A Minibinder Against CDP-6-deoxy-delta-3,4-glucoseen Reductase

The target is a gammaproteobacterial CDP-6-deoxy-delta-3,4-glucoseen reductase, or possibly one domain of it. Its site combines an exposed strand edge, which offers backbone hydrogen bonds, with a neighbouring helix bearing nonpolar and polar side chains.

Target sequence: MGQVVALDSLLRDQRIWRGHGTAPAVSKQPTGFAALDEALPTLGWPEASLVEILLASDGIGELALVLPTLARLSSAGKPIVVIAPPYRPYVPAWQHAGVALSQLQILDASPRDALWAMEQVLRAGCAGAVLGWPMKADDHALRRLQVAAETGQTLGFVFRAATAANNPSPAPLRLSMTSTPRGGDVRVLKCRGGLPPPRPIALPPRQRC

Starting binder, 68 residues: SITSEDLEKMSKEELQKVFDESFKEAGEKAPENREAQEKLKKQNIKDPNPRSLRLFIKYFLQVIKNAQ

Computed backbone of the complex, before any changes:
């Protein structure tokens, strides 16, 4: 329901297309991968929402999926807030991908505080995107994050273990990623407003792979 | 200079002082991000607790660092 909302809601926003009959609910948040955008009901990331990214293995290549978005937002002057990453980000790769480092906020938090911190930053609306690794979050905690993303009109990227796919989630978009030396394959597990495509989407290789 | 360990040792009054100083300096050094800084501050204006103060101080210190 959230990302492919009723047309009336989108037209009431007045920043949305007007004129030629019915238009799709086009997101203002392109993923940076044409194949992925074309596969999503909103033709990009769902607005003001969580995007749940499930990883087959820890700490390899998962940022490749989001780096084009982080580059776009930071270059437009929007802060990027990274909450309690499980490993030290390799900042030269972010800079090479085009992330404006002046906008990059990497905030430490204890495991106990990480979910709460992510909620606060999402709700504040002070960032273009917020990243977190809420491995122990239950459905209620994820619901709070989704509501915070809606309130703050902020993209939230939540990275979790692949086994989280066995549990329901309030996130309007759930992706599974398998990293490869060539980049990765992305499978859409859930996309509100449409049917998930049946085949994985190949991401092009990154220079650092 | 001020570390996460330092912040954990501070009293609420010390945290409030560092918060005020870091917010002011972040606004001076990165005026292009002032709206974002104000939004974060507003979330904790009624009765800031040490947990919120430490989070916001870390944010403002990172803004200051990035401006250099």
């Amino acid at each position: 329901m959230g990302q492919v909302v009723a047309l009336d809601s989108l037209l009431r926003d007045q920043r949305i297309w007007r004129g030629h009959g019915t238009a799709p609910a086009v997101s203002k948040q392109p993923t940076g991968f044409a194949a992925l955008d074309e596969a999503l009901p909103t033709l990009g990331w769902p607005e003001a929402s969580l995007v749940e990214i499930l990883l087959a293995s820890d700490g390899i290549g998962e940022l490749a999926l989001v780096l084009p978005t982080l580059a776009r937002l930071s270059s437009a002057g929007k802060p990027i807030v990274v909450i309690a990453p499980p490993y030290r980000p390799y900042v030269p790769a972010w800079q090479h991908a085009g992330v404006a480092l002046s906008q990059l906020q990497i905030l430490d938090a204890s495991p106990r505080d990480a979910l709460w911190a992510m909620e606060q930053v999402l709700r504040a609306g002070c960032a273009g995107a917020v990243l977190g690794w809420p491995m122990k979050a239950d459905d209620h905690a994820l619901r709070r994050l989704q509501v915070a993303a809606e309130t703050g009109q902020t993209l939230g990227f939540v990275f979790r273990a692949a086994t989280a796919a066995n549990n329901p989630s309030p996130a309007p978009l759930r992706l599974s990623m398998t990293s490869t030396p060539r980049g990765g394959d992305v499978r859409v597990l859930k996309c509100r407003g449409g049917l998930p495509p049946p085949r994985p989407i190949a991401l092009p290789p990154r220079q650092r792979c | 200079s001020i570390t996460s360990e330092d912040l954990e040792k501070m009293s609420k009054e010390e945290l409030q002082k560092v918060f005020d100083e870091s917010f002011k300096e972040a606004g001076e050094k990165a005026p292009e991000n002032r709206e974002a800084q104000e939004k974060l501050k507003k979330q904790n204006i009624k009765d800031p607790n040490p947990r919120s103060l430490r989070l916001f101080i870390k944010y403002f210190l990172q803004v200051i660092k990035n401006a250099q």

The binder's fourth helix runs from the target's strand, around Gln105 and Leu107, to its helix, around Asp113 and Trp116. The binder's third helix meets target Gln120, Ala124 and Cys126. All structures and binding outcomes here come from computation, not experiment.

1. Leu55Ala/Asn66Ile is predicted to bind far worse than the start. Originally, binder Leu55 rests against target Trp116, Ala117 and Gln120, while binder Asn66 hydrogen-bonds to the backbone of target Ser102 and Leu104. Alanine fills less space and isoleucine's side chain cannot hydrogen-bond, so either edit could be responsible. The candidate cannot be placed reliably on the target, and both are dropped.

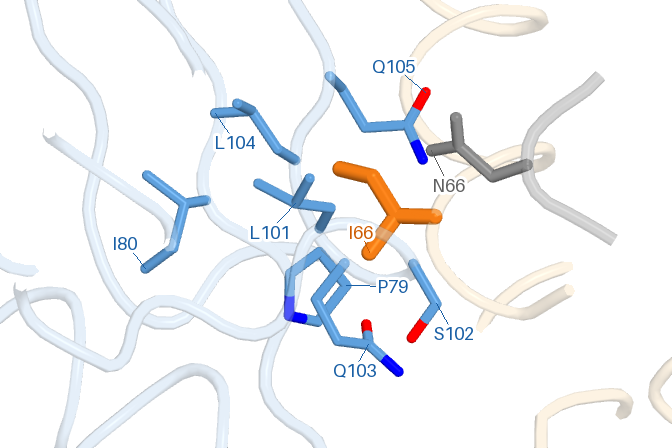
Asn66Ile, laid onto the earlier pose near target Ser102 and Leu104, with the old side chain gray, the new one orange and target residues blue. The close-ups each come from a single predicted structure, whose polar contacts are dashed; a bond that most other predictions lack is treated as absent in the text.

2. Asn44Leu gives a better predicted binder and becomes the best design so far. Neither side chain at this third-helix position touches the target consistently, and binder Gln43 loses its hydrogen bonds to the backbone of target Gln120 and Ala124. The contacts do not explain the gain, although leucine's greater helix propensity may contribute.

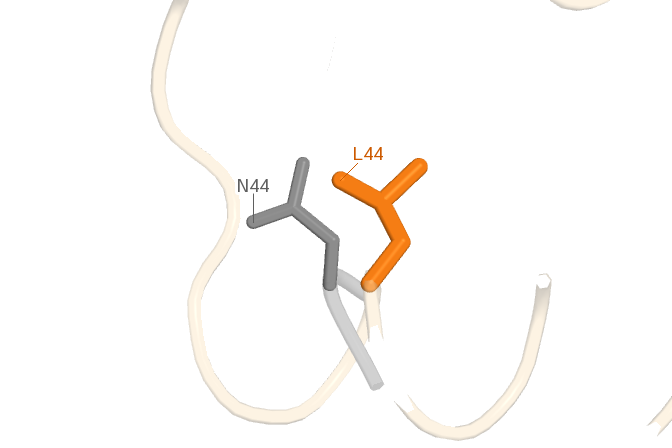
Asn44Leu, with no target residue near enough to draw.

3. Asn49Ser/Phe56Gly is predicted to be advantageous and is carried forward with Asn44Leu. Neither position, in a loop and the fourth helix respectively, has a lasting target contact before or after. Elsewhere, binder Leu44 now meets target Gln120, binder Tyr59 leaves target Val81, and the backbone of binder Val63 loses a hydrogen bond to target Gln105. The benefit seems indirect and cannot be assigned to either edit.

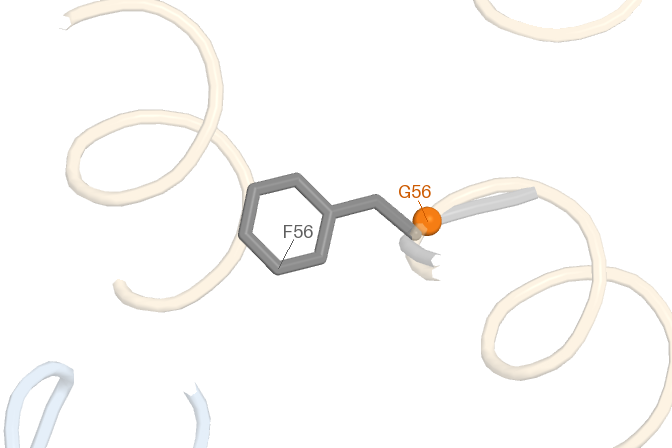
Phe56Gly, with no target residue close enough to appear.

4. Gln43Met/Gln62Phe is a poorer predicted binder than the best design so far and is set aside. Binder Met43 still lies against target Arg123 and Ala124 but lacks glutamine's hydrogen bond to Gln120. Binder Phe62 extends its contact from target Gln105 to Ile106 and Leu107. The added nonpolar contact apparently fails to offset the losses, which include the bond from binder Asn33 to target Gln103 and the contact of binder Leu44 with target Gln120.

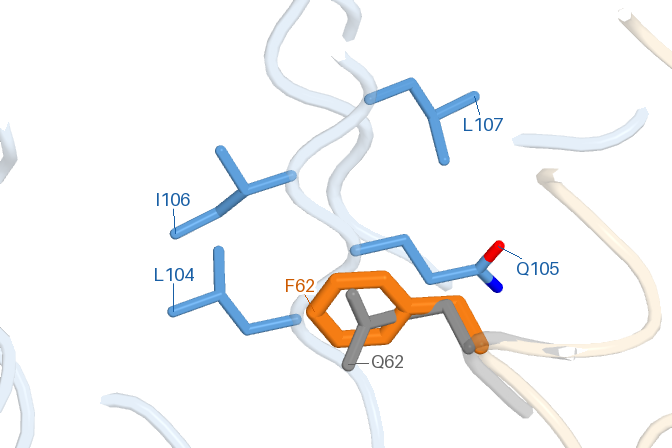
Gln62Phe beside target Gln105, Ile106 and Leu107.

5. Val63Phe is predicted to be tolerated, without gain, and is not kept. Valine only grazes target Gln105, whereas the larger ring lies against both Gln105 and Pro79. Binder Tyr59 gains contact with target Cys126, but binder Ala36 and Lys39 lose target Pro79 and Cys126 respectively, suggesting an even trade.

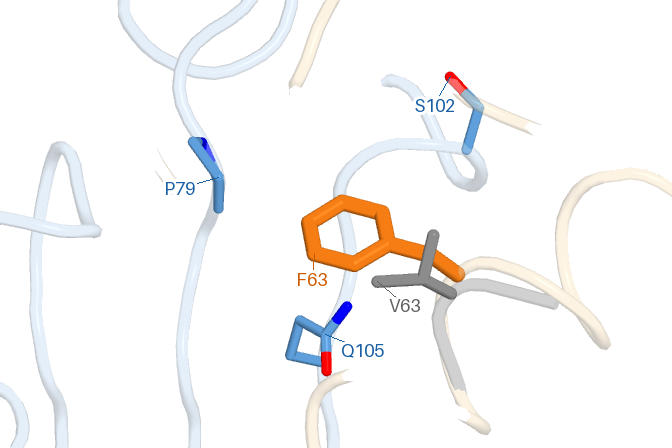
Val63Phe near target Pro79, Ser102 and Gln105.

6. Asn66Leu leaves predicted binding about the same and is not adopted. Leucine, near the binder's C terminus, still touches target Ser102 but gives up hydrogen bonds to the backbone of Leu101, Ser102 and Leu104. A new bond from binder Gln62 to the backbone of target Ile106 may compensate.

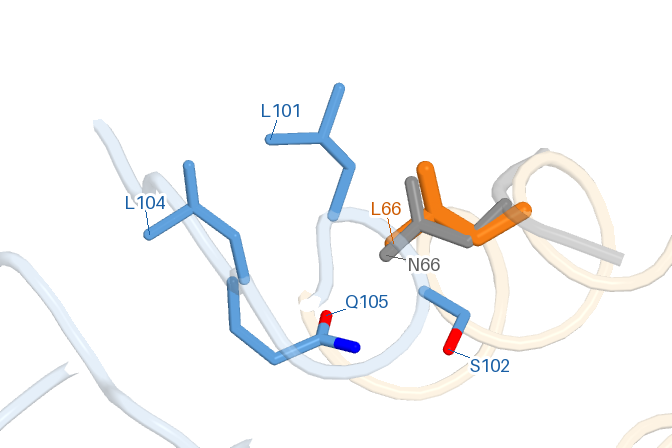
Asn66Leu beside target Leu101, Ser102 and Leu104.

7. Leu55Arg/Asn66Trp is predicted to be severely damaging and is discarded. In a shifted pose, binder Arg55 keeps target Trp116 and forms a salt bridge with Asp113, but loses Ala117 and Gln120. Binder Trp66 lies along target Leu104 to Ile106, retaining only the backbone bond to Leu104. Charge probably suits leucine's largely nonpolar niche poorly, though tryptophan's bulk could also displace the binder.

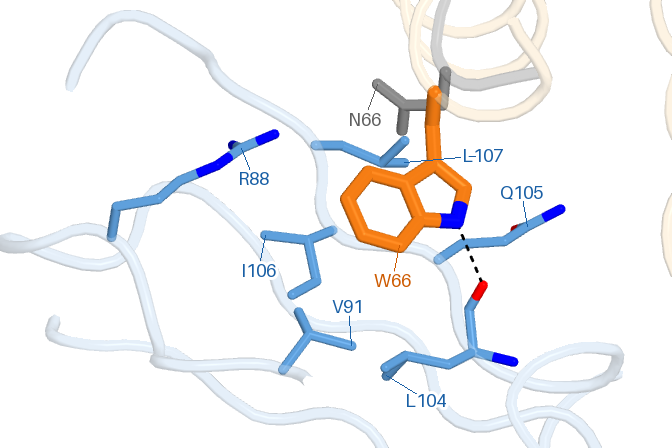
Asn66Trp near target Leu104, Gln105 and Ile106, with the old binder laid onto the new pose.

8. Asn33Thr is predicted to be neutral, so asparagine stays. This binder loop residue exchanges a hydrogen bond to target Gln103 for a glancing contact. The bond appears to contribute little, as is common where water competes for polar groups.

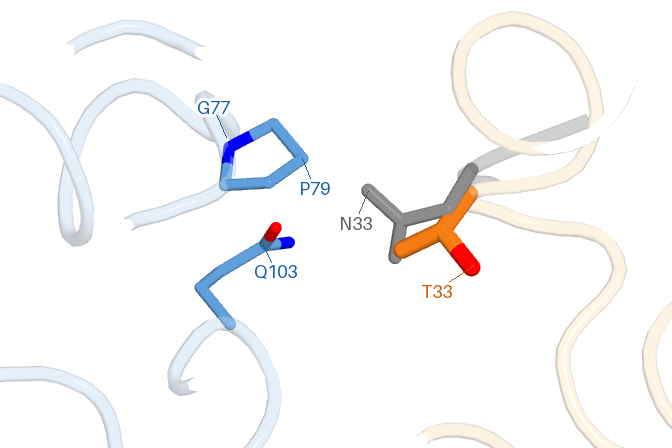
Asn33Thr near target Gly77, Pro79 and Gln103.

9. With Leu44Lys, the candidate is predicted to bind far worse, and leucine is retained. Leucine rests on target Gln120, whereas in the altered pose the lysine's backbone bonds to that of target Val5. Binder Lys39, Gln43 and Ser52 lose target Cys126, Arg123 and Trp116 respectively. A charge here may disturb how the third helix sits on the site.

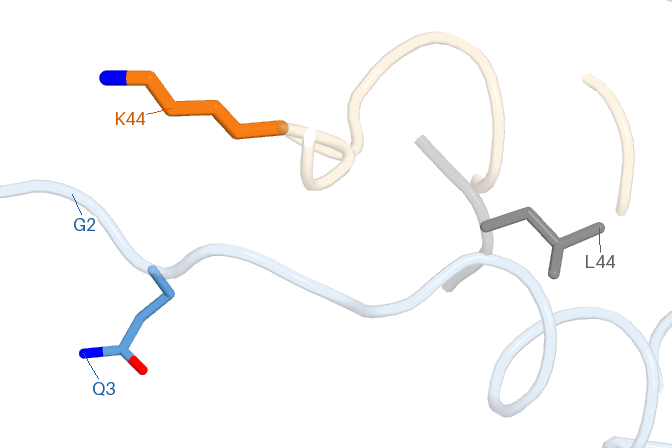
Leu44Lys near target Gly2 and Gln3, with the old binder laid onto the new pose.

10. Ser1Pro/Gln62Lys makes little difference to predicted binding and is not carried forward. The binder's first residue has no stable target contact in either form. Lysine, like glutamine, lies against target Gln105, plausibly through its methylene groups, while binder Asn66 loses its bond to the backbone of target Ser102.

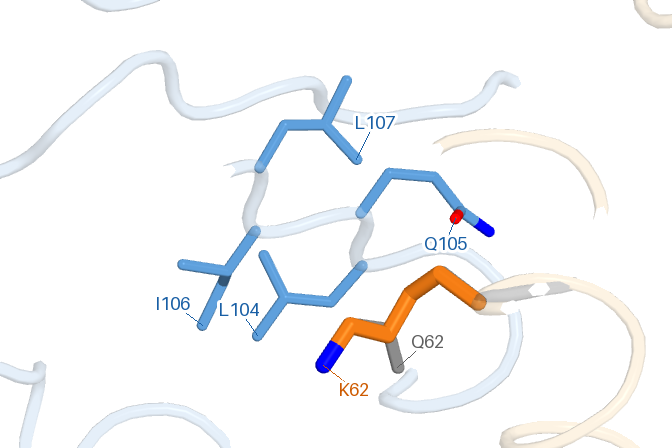
Gln62Lys beside target Leu104 through Leu107.

11. Leu40Ile is predicted to bind about as well as the best design so far, which stands. Leucine in the binder's third helix touches target Cys126, and isoleucine adds Val121 and Ala124. This nonpolar patch seems to accept either isomer, with no reward for the wider contact.

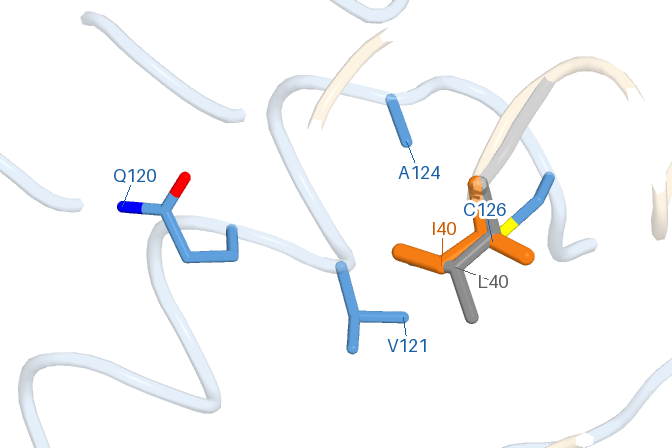
Leu40Ile near target Val121, Ala124 and Cys126.

12. Arg51Trp is predicted to be tolerated but brings no advantage and is not kept. Tryptophan preserves contact with target Trp116 and forfeits the salt bridge to Asp113, while binder Ser52 loses target Trp116. Either the charge pair matters little or aromatic contact makes up for it.

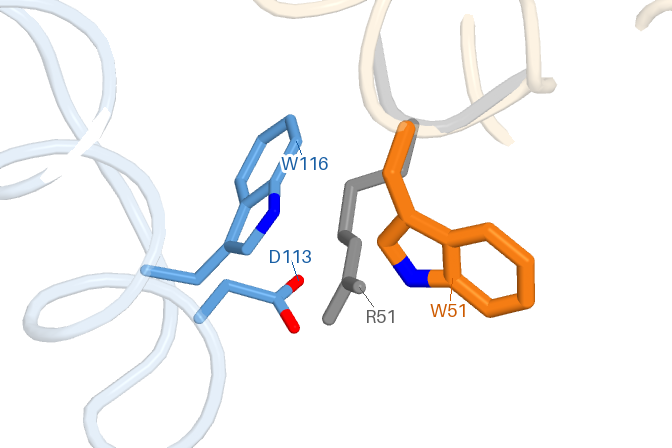
Arg51Trp beside target Asp113 and Trp116.

13. Asn33Ser/Ile45Met yields a comparable predicted binder, and neither edit is retained. The shorter serine loses the hydrogen bond to target Gln103, again suggesting that it is dispensable. Binder position 45 makes no persistent target contact with either side chain.

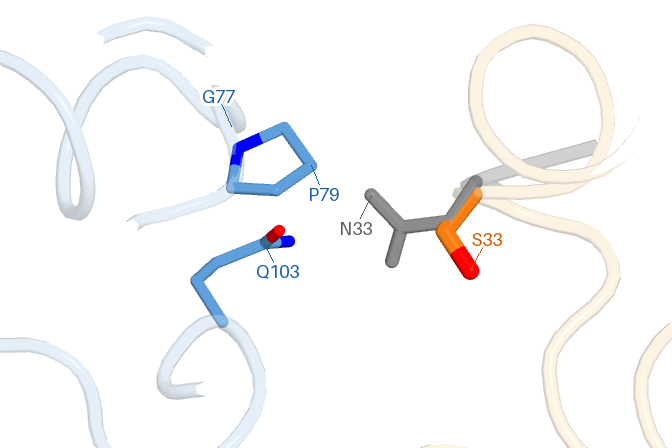
Asn33Ser near target Gly77, Pro79 and Gln103.

14. After Asn66Ser, predicted binding is essentially unchanged, so asparagine remains. Serine still touches target Ser102 and bonds to the backbone of Leu104, but loses the bonds to Leu101 and Ser102. As with leucine here, binder Gln62 gains a possibly compensating bond to the backbone of target Ile106.

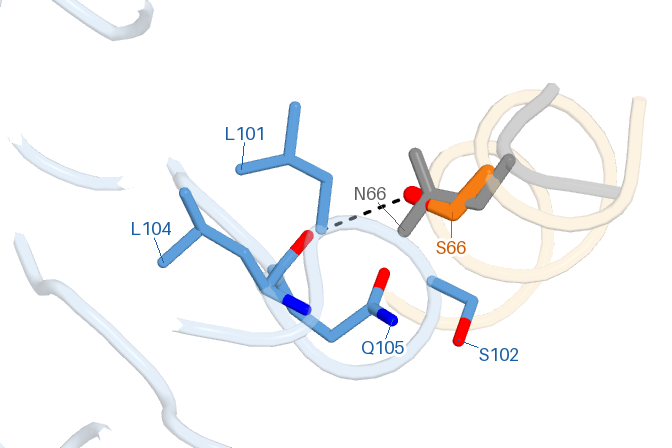
Asn66Ser beside target Leu101, Ser102 and Leu104.

15. Gln43Tyr/Arg51Thr is predicted to bind worse and is dropped. Binder Tyr43 keeps the hydrogen bond to target Gln120 and adds one to Arg123, but binder Leu44 loses target Gln120. Binder Thr51 touches target Trp116 without arginine's salt bridge to Asp113. Since Arg51Trp sheds that bridge harmlessly, tyrosine's bulk or threonine's small size may matter more, but the edits are not separated.

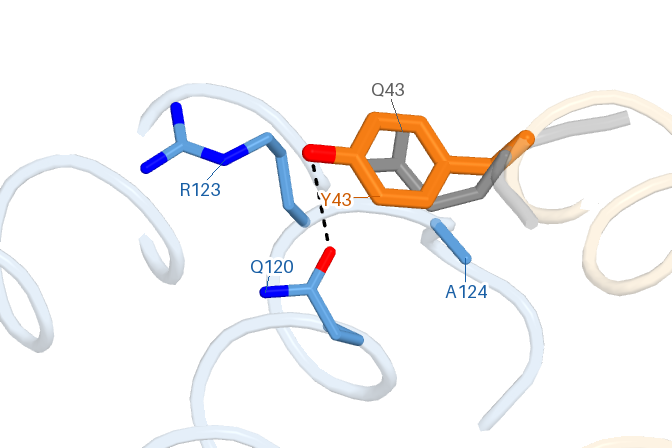
Gln43Tyr beside target Gln120, Arg123 and Ala124.

16. Leu55Phe is predicted to be neutral and is not adopted. The ring keeps target Trp116 and Ala117, leaves Gln120, and reaches Ile83, Leu107 and Val121. Binder Lys58 loses its bond to the backbone of target Asp108. The niche apparently has room for a larger hydrophobic group, without net benefit.

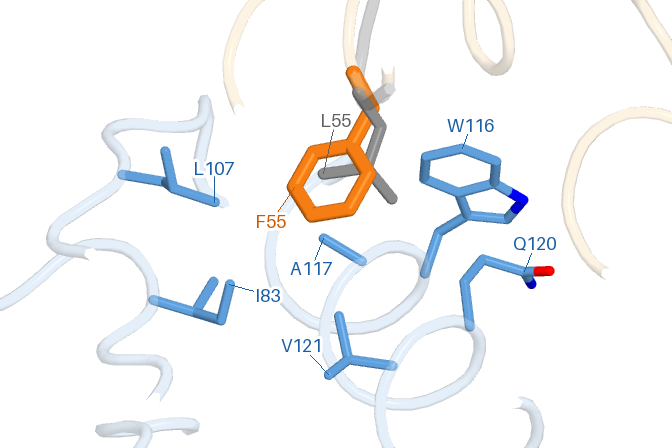
Leu55Phe among target Ile83, Leu107, Trp116, Ala117 and Val121.

The best design overall is candidate 3, carrying Asn44Leu/Asn49Ser/Phe56Gly, and it is predicted to bind far better than the start.

Final sequence: SITSEDLEKMSKEELQKVFDESFKEAGEKAPENREAQEKLKKQLIKDPSPRSLRLGIKYFLQVIKNAQ

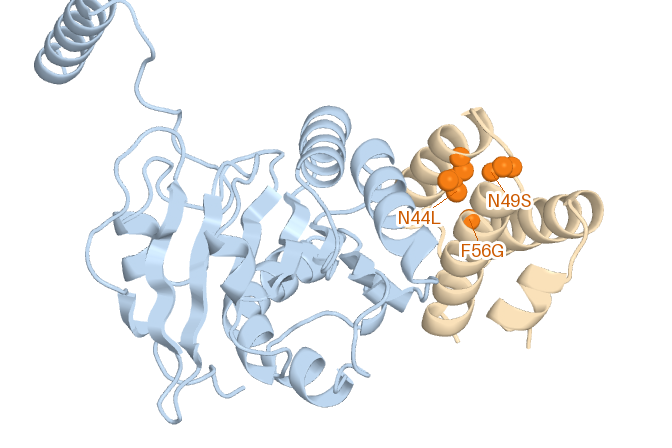
The final complex, with the target pale blue, the binder pale orange and side chains that differ from the start as orange spheres.

For this target, the predictions favor a hydrophobic side chain, leucine or phenylalanine, at binder position 55 against target Trp116 and Ala117. In the binder's third helix they favor glutamine at 43 and leucine at 44, both meeting target Gln120, and accept leucine or isoleucine at 40 against target Cys126. Binder Ser49 and Gly56 are favored together, despite lacking direct contacts.

Binder Lys58, paired with target Asp108, and Tyr59, lying on target Gln105 and Leu107, also form part of the modelled interface, but neither is varied. Binder positions 33, 51 and 66 can each give up polar bonds at little predicted cost, and extra nonpolar contact at 40, 55 or 63 brings no gain. The clearest single edit to avoid is lysine at 44. Alanine or arginine at 55 and methionine or tyrosine at 43 are also suspect, although each appears only alongside a second edit.